Q: The target is the plasmid stabilization system protein from Gloeobacter kilaueensis: MIIAPEALEDLETIYSGIAADNPAAAVAFVQDLTNQLEKLAVLGITGASREWVSPGLRAFPYRERCFYFRIDDDSFVLLRVLHGKQDVTSQFAE

The starting nanobody, numbered sequentially rather than by an antibody scheme, is: DVQLVESGGGSVQAGGSLRLSCAASGRTSDIRTFAWFRQAPGKEREFVVAINLILSITSYADSVKGRFTISVDNAKDTVYLQMNSLKPEDTAVYYCAASPRMVFNPDDFEYWGLGTQVTVSS

In silico complex, binder last:
Amino acid sequence: MIIAPEALEDLETIYSGIAADNPAAAVAFVQDLTNQLEKLAVLGITGASREWVSPGLRAFPYRERCFYFRIDDDSFVLLRVLHGKQDVTSQFAE
Amino acid sequence: DVQLVESGGGSVQAGGSLRLSCAASGRTSDIRTFAWFRQAPGKEREFVVAINLILSITSYADSVKGRFTISVDNAKDTVYLQMNSLKPEDTAVYYCAASPRMVFNPDDFEYWGLGTQVTVSS
């Protein structure tokens, strides 16, 4: 699994937001997200297409977040981890 | 502030093993990432391995994958680098680094040790 810089910053923002009130819960939540992502990568789960947002974009909802990723030459590339109600179109407008 | 002190460097023959240690002190609870870098004479500093303590993710440079292992003893605030099957190309000064951020880019590491010499002879 490859994690893009923007996805790392998304995870850091998620961590910091929870850790302000409960550091132990922040660690547990972010590790749970990471464990789910590794399962997707190992099992070859491709999620749902978001081709109309960006070519090759895949999505997988999990615990009020959505993982946005691509599969590049058998590599799982995590692009973003956004809140489930965020407008994904503006995040990938390139 | 955080201080990092490396130890365990030395001279070994090719095929040998060494274990480096990095003791962290000070405000260590703010650290999210530990890393090892190395610099051979006349070369730029290169990434060896990093561990993200929050994400539980490790990342190895291709040149050391399968030979080197990073580990952390949270109770002692100590990071280890087990180096097996050493080659002359592994000869360098090895630096411990730490970051309060979860990223692995060299520019994001705020804290650095002074380094420990590893010499691998044929």
């Amino acid at each position: 699994m490859i994690i893009a810089p923007e996805a790392l910053e998304d995870l850091e923002t998620i961590y910091s937001g929870i850790a302000a009130d409960n550091p132990a819960a922040a660690v547990a939540f972010v590790q749970d997200l990471t464990n789910q992502l590794e399962k997707l990568a190992v099992l070859g789960i491709t999620g749902a297409s978001r081709e109309w947002v960006s070519p090759g974009l895949r999505a997988f909802p999990y615990r009020e977040r959505c993982f946005y990723f691509r599969i590049d030459d058998d590599s799982f590339v995590l692009l973003r981890v956004l809140h489930g109600k965020q407008d994904v179109t503006s995040q990938f407008a390139e | 502030d955080v201080q990092l002190v490396e130890s365990g460097g030395g001279s070994v023959q090719a095929g040998g093993s060494l274990r480096l240690s990095c003791a962290a002190s000070g405000r260590t609870s703010d650290i999210r990432t530990f890393a090892w870098f190395r610099q051979a004479p006349g070369k730029e500093r290169e990434f060896v391995v990093a561990i993200n303590l929050i994400l539980s993710i490790t990342s190895y440079a291709d040149s050391v994958k399968g030979r080197f292992t990073i580990s952390v003893d949270n109770a002692k605030d100590t990071v280890y680098l087990q180096m097996n099957s050493l080659k002359p190309e592994d000869t360098a000064v090895y630096y411990c680094a730490a970051s309060p951020r979860m990223v692995f880019n060299p520019d994001d590491f705020e804290y650095w040790g002074l380094g420990t010499q590893v010499t691998v002879s044929s």

A: All structures and binding outcomes here are predictions, with no measurements behind them.

Q: Does R101Y, in the binder's CDR3, favour binding or disfavour it?

A: The prediction disfavours it. The swap replaces a positive charge with an aromatic ring, but neither version docks convincingly, so contacts offer no explanation. The starting design remains the parent, the best so far, on which each swap is made.

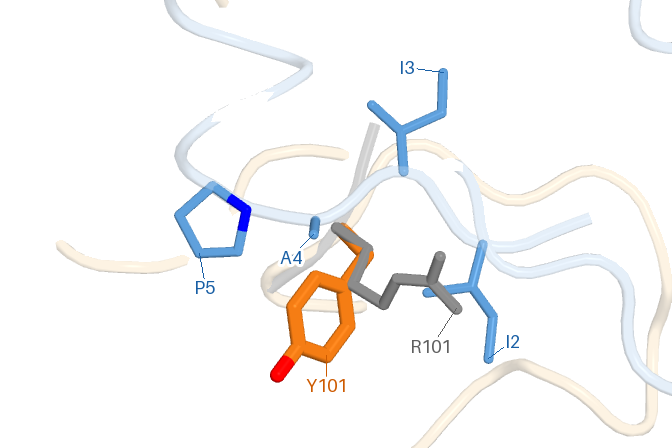
R101Y near target Ile2, Ile3, Ala4 and Pro5, with the old binder laid onto the new pose (old side chain gray, new orange, target residues blue). Only one of the repeated predictions is pictured each time, with dashes for its possible hydrogen bonds; the text follows the consensus of the predictions, so the two can differ.

Q: With L55D, in CDR2, does the binder become less sticky toward the target?

A: Yes, it is predicted to be less sticky. A hydrophobic side chain becomes acidic, with no reliable placement before or after.

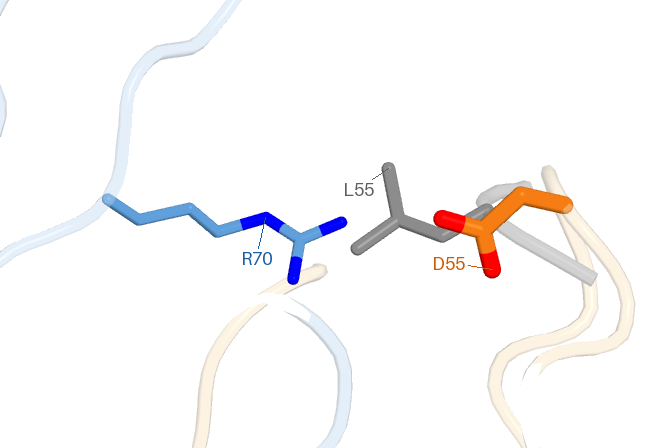
L55D near target Arg70, with the old binder laid onto the new pose.

Q: For R101S, which way does binding move?

A: Downward, in the prediction. Serine gives up arginine's reach and charge, and the docking remains uncertain.

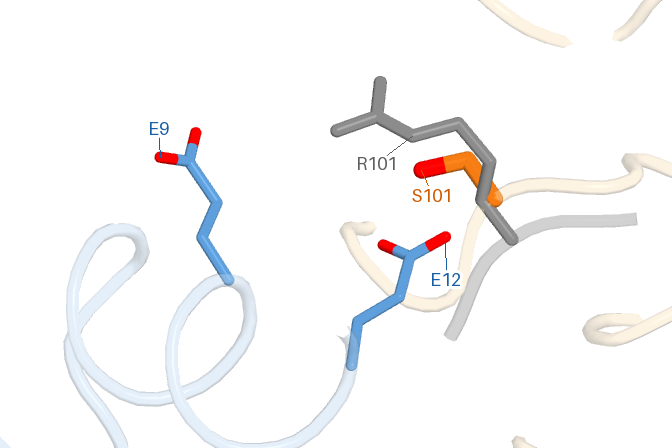
R101S with target Glu9 and Glu12.

Q: What's R32Q, in CDR1, likely to do to binding?

A: Likely diminish it. Glutamine is polar but neutral; without a trustworthy pose, I can't say why that matters.

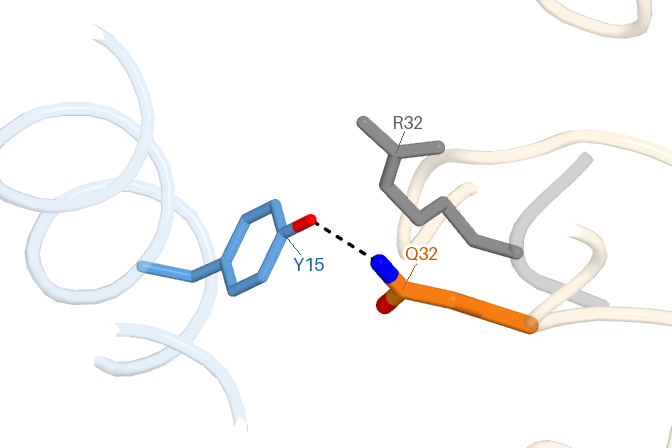
R32Q with target Tyr15.

Q: Does R101A strengthen binding?

A: No, predicted binding gets weaker. Trimming the side chain to a methyl group leaves the binder's placement unresolved.

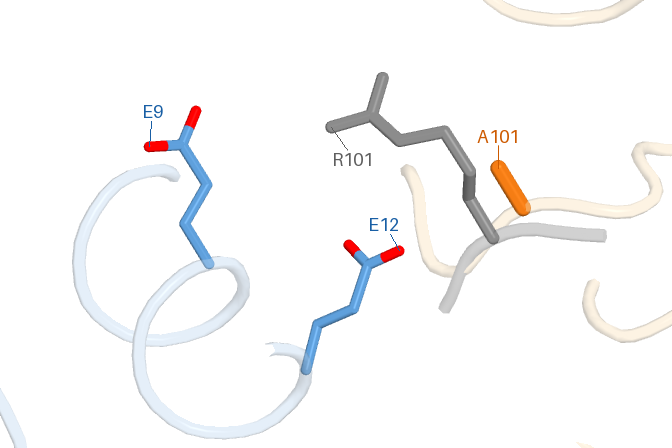
R101A with target Glu9 and Glu12.

Q: Does I54G, in CDR2, favour binding or disfavour it?

A: It is predicted to disfavour it. Glycine removes the side chain and frees the backbone, but there are still no dependable contacts to compare.

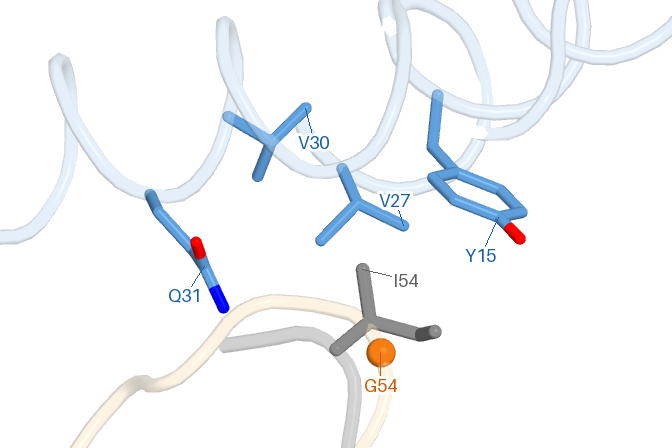
I54G with target Tyr15, Val27, Val30 and Gln31.

Q: Does R101F make the binder less sticky?

A: Yes, according to the prediction. The pose stays uncertain, though small and aromatic replacements alike now trail arginine. The parent is still the starting design.

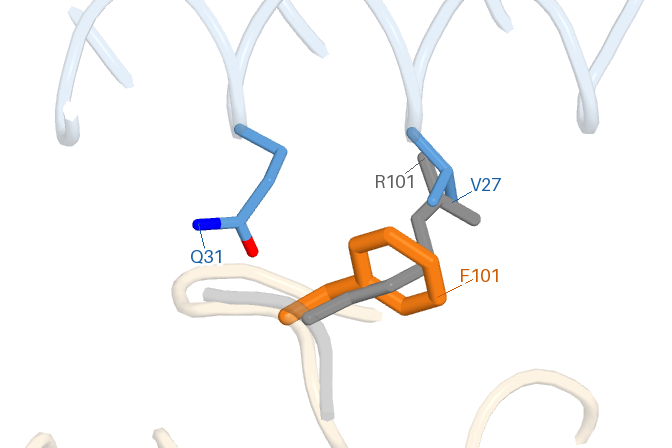
R101F near target Val27 and Gln31, with the old binder laid onto the new pose.

Q: For V103S, in CDR3, what is the direction of any change?

A: Upward: predicted binding improves, and this becomes the parent. The binder now settles into a credible pose, although its Ser103 makes no consistent contact with the target. The benefit may be indirect, perhaps through the loop's shape.

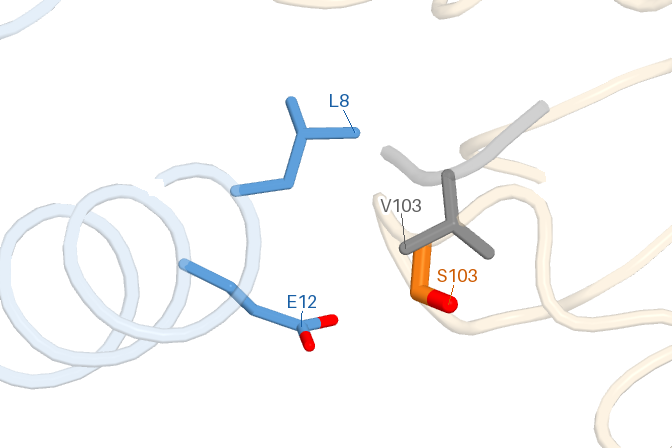
V103S with target Leu8 and Glu12.

Q: What's L55D likely to do on this parent?

A: Likely diminish binding greatly. The binder's Leu55 nestles against Leu11, Val30 and Thr34 on the target's helices, and with aspartate there is no convincing pose. Burying a charge in that largely hydrophobic patch is probably costly.

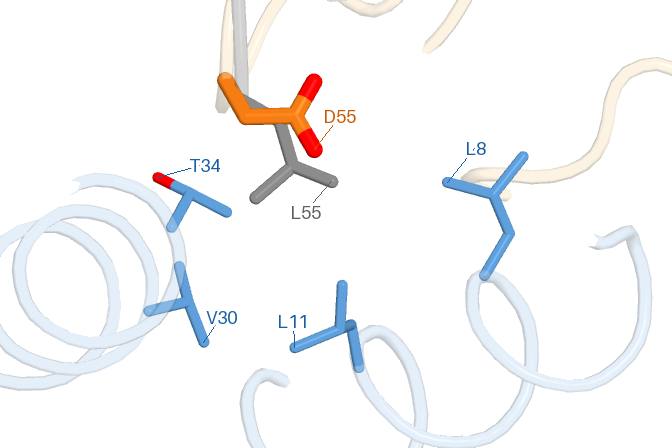
L55D with target Leu8, Leu11, Val30 and Thr34, the variant laid onto the parent's pose.

Q: Does P100I, in CDR3, strengthen binding?

A: No, predicted binding stays about the same. The binder's Pro100 only grazes target Glu12, and isoleucine finds no lasting partner. Hydrogen bonds appear from the binder's Leu55 backbone to target Thr34 and from its Ser56 to target Gln31, but bring no clear gain. The swap is not kept.

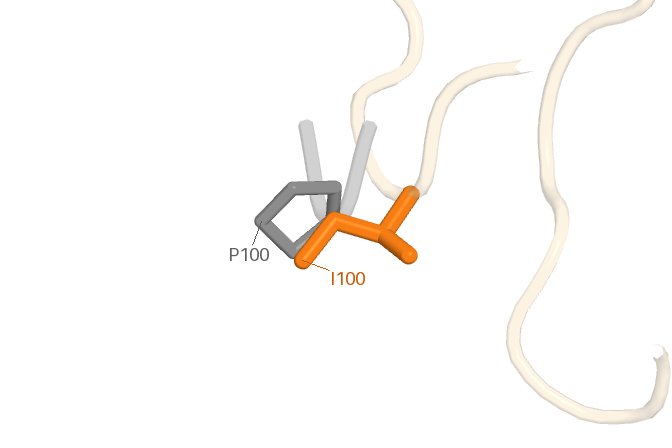
P100I, with no target residue close enough to be drawn.

Q: Does R101K favour binding or disfavour it?

A: It disfavours predicted binding. The binder's Arg101 lies against target Glu12 and forms a salt bridge with it. Lysine keeps the charge, yet the pose becomes unreliable, suggesting that arginine's reach and broad hydrogen-bonding tip matter too.

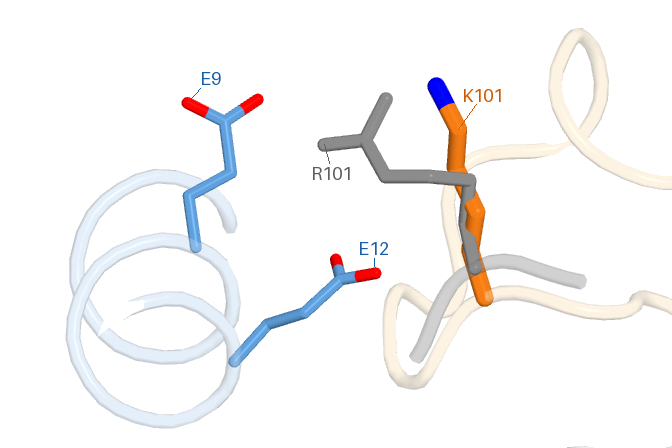
R101K with target Glu9 and Glu12.

Q: With N52G, in CDR2, is the binder less sticky?

A: Yes, far less in the prediction. The binder's Asn52 merely brushes target Leu8, yet with glycine the docking is no longer dependable. So light a contact hardly explains this; asparagine may help hold the loop in shape.

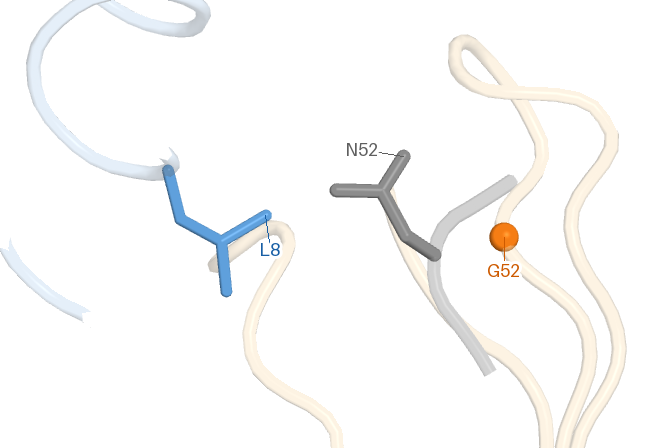
N52G with target Leu8.

Q: Which way does R101Y move binding on this parent?

A: Sharply downward, as modelled. Tyrosine cannot reproduce arginine's salt bridge to target Glu12, which plausibly explains why no credible pose remains.

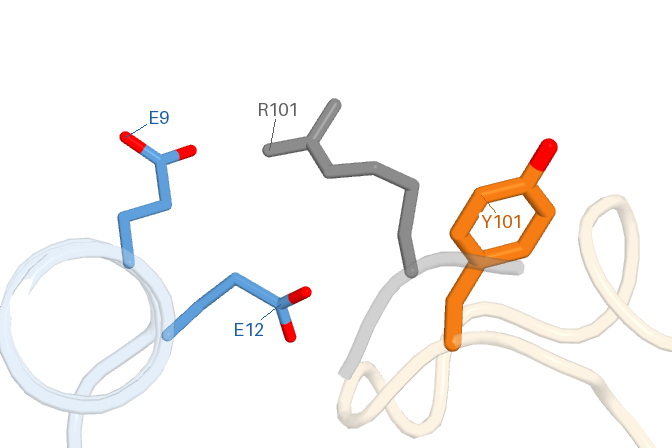
R101Y with target Glu9 and Glu12.

Q: What's I54F likely to do to binding?

A: Likely diminish it severely. The binder's Ile54 rests against target Tyr15 while its backbone hydrogen-bonds to target Gln31. With phenylalanine the placement becomes uncertain. Since glycine also fared worse earlier, this spot may need a particular size and shape.

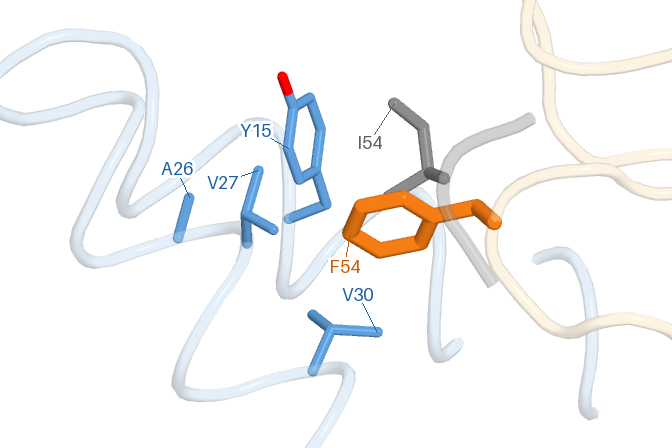
I54F with target Tyr15, Ala26, Val27 and Val30.

Q: Does R32S strengthen binding?

A: Yes, it strengthens predicted binding, and joins V103S in the parent. The binder's Arg32 has a salt bridge to target Glu12 and leans on target Tyr15; serine has no persistent contact. Meanwhile, the binder's Leu55 backbone gains a hydrogen bond to target Thr34, and its Ile57 comes to rest against that threonine.

The small side chain may let CDR2 seat better. Losing the charge is not necessarily the benefit, since glutamine fared worse here on the starting design.

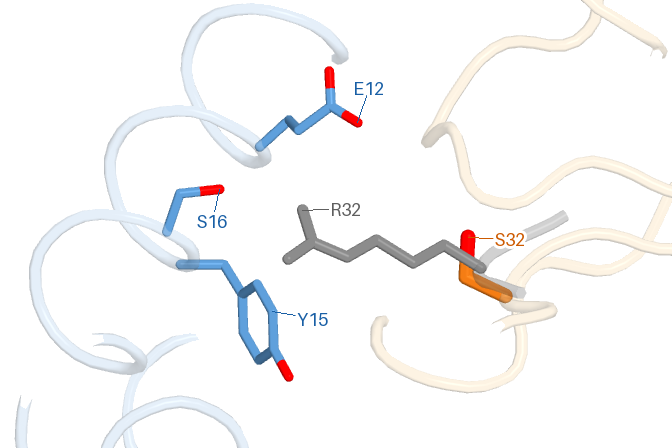
R32S with target Glu12, Tyr15 and Ser16.

Q: Does R101H favour binding or disfavour it?

A: The prediction strongly disfavours it. Histidine hydrogen-bonds to target Glu12, but arginine's salt bridge and packing are gone, as is the contact between binder Ile57 and target Thr34. A shorter, mostly neutral side chain seems a poor partner for this glutamate.

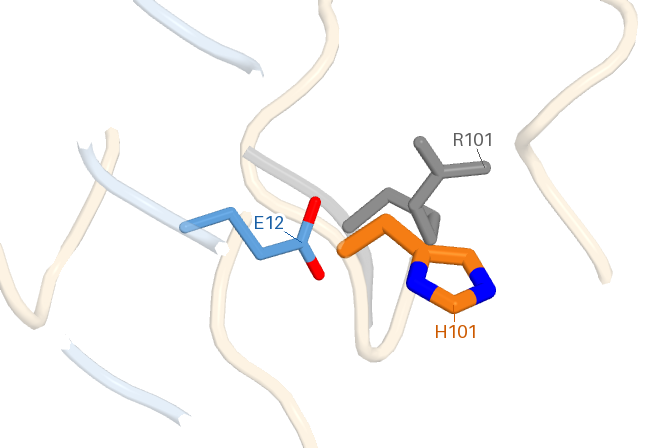
R101H with target Glu12.

Q: With Ser32 in place, does I54F make the binder less sticky?

A: Yes, it is predicted to be much less sticky. The binder's Ile54 still meets target Tyr15 and Gln31 as before, and phenylalanine again leaves no reliable pose. The ring may be too bulky to fit.

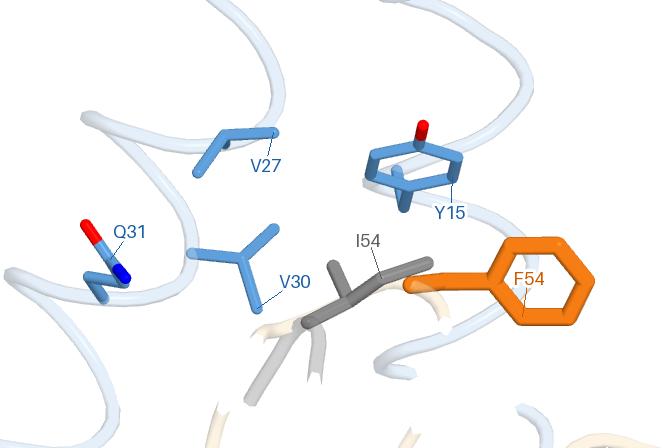
I54F with target Tyr15, Val27, Val30 and Gln31.

Q: For M102F, in CDR3, which direction does binding take?

A: Upward in the prediction, so the parent takes on this swap. The binder's Met102 sits against target Glu12 and Tyr15, with a backbone hydrogen bond to Glu12. Phenylalanine keeps all of that and also reaches target Leu8 and Leu11. Its broad ring probably covers this hydrophobic helical face more fully.

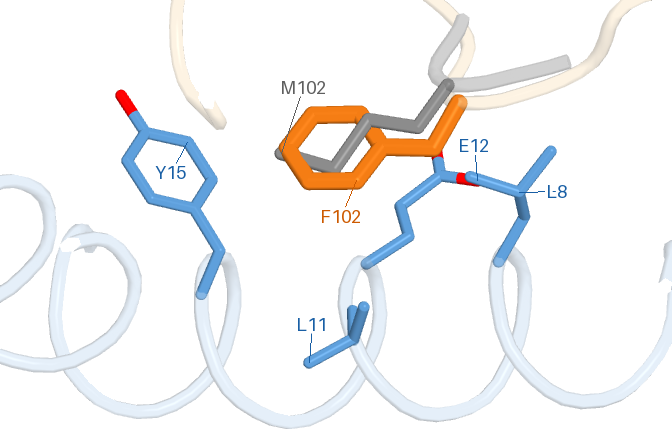
M102F with target Leu8, Leu11, Glu12 and Tyr15.

Q: What's L53T, in CDR2, likely to do to binding?

A: Likely nothing. Leucine and threonine both just skim target Gln31, which suggests a position at the edge of the interface. The parent is unchanged.

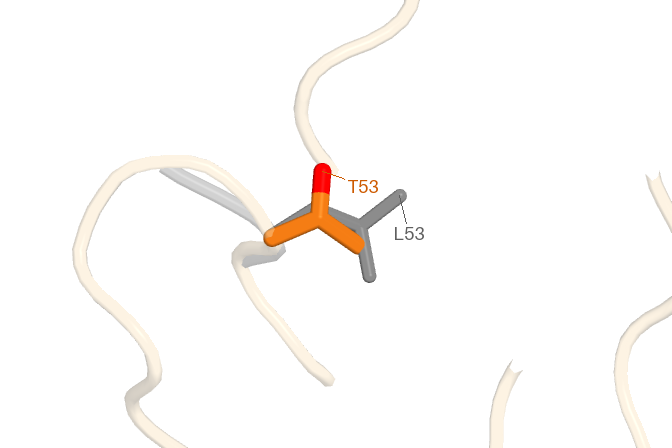
L53T, with no target residue close enough to be drawn.

Q: Which design comes out best overall?

A: The one carrying R32S, M102F and V103S. It is predicted to bind far better than the start, with moderate confidence in its interface. Its sequence is: DVQLVESGGGSVQAGGSLRLSCAASGRTSDISTFAWFRQAPGKEREFVVAINLILSITSYADSVKGRFTISVDNAKDTVYLQMNSLKPEDTAVYYCAASPRFSFNPDDFEYWGLGTQVTVSS

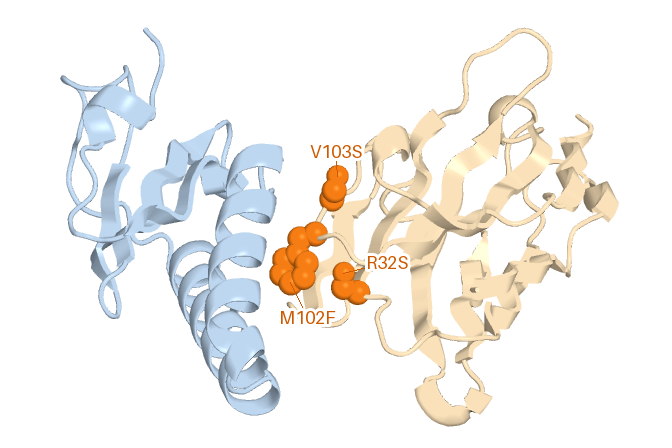
The final complex, with the target pale blue, the binder pale orange and the side chains that differ from the start as orange spheres.

Q: What does this target want from a binder?

A: The predictions favour well-fitted hydrophobic side chains on its helices, together with a salt bridge to its Glu12.

In the binder's CDR3, Arg101 supplies that bridge, and every replacement tried does worse, even lysine. The aromatic Phe102 covers target Leu8, Leu11, Glu12 and Tyr15, while its backbone bonds to Glu12. Binder Phe104 also contacts target Leu8, though no round tests it.

In CDR2, the predictions favour aliphatic side chains. Binder Ile54 lies against target Tyr15, and binder Leu55 against target Leu11, Val30 and Thr34, with their backbones bonding to target Gln31 and Thr34 respectively. Binder Ile57, also untested, now touches Ile3 in a target loop.

Serine is favoured at binder positions 32 and 103, apparently for indirect reasons, while 53 and 100 tolerate the swaps tried. The predictions argue against aspartate at 55, phenylalanine or glycine at 54, glycine at 52, and giving up the arginine at 101.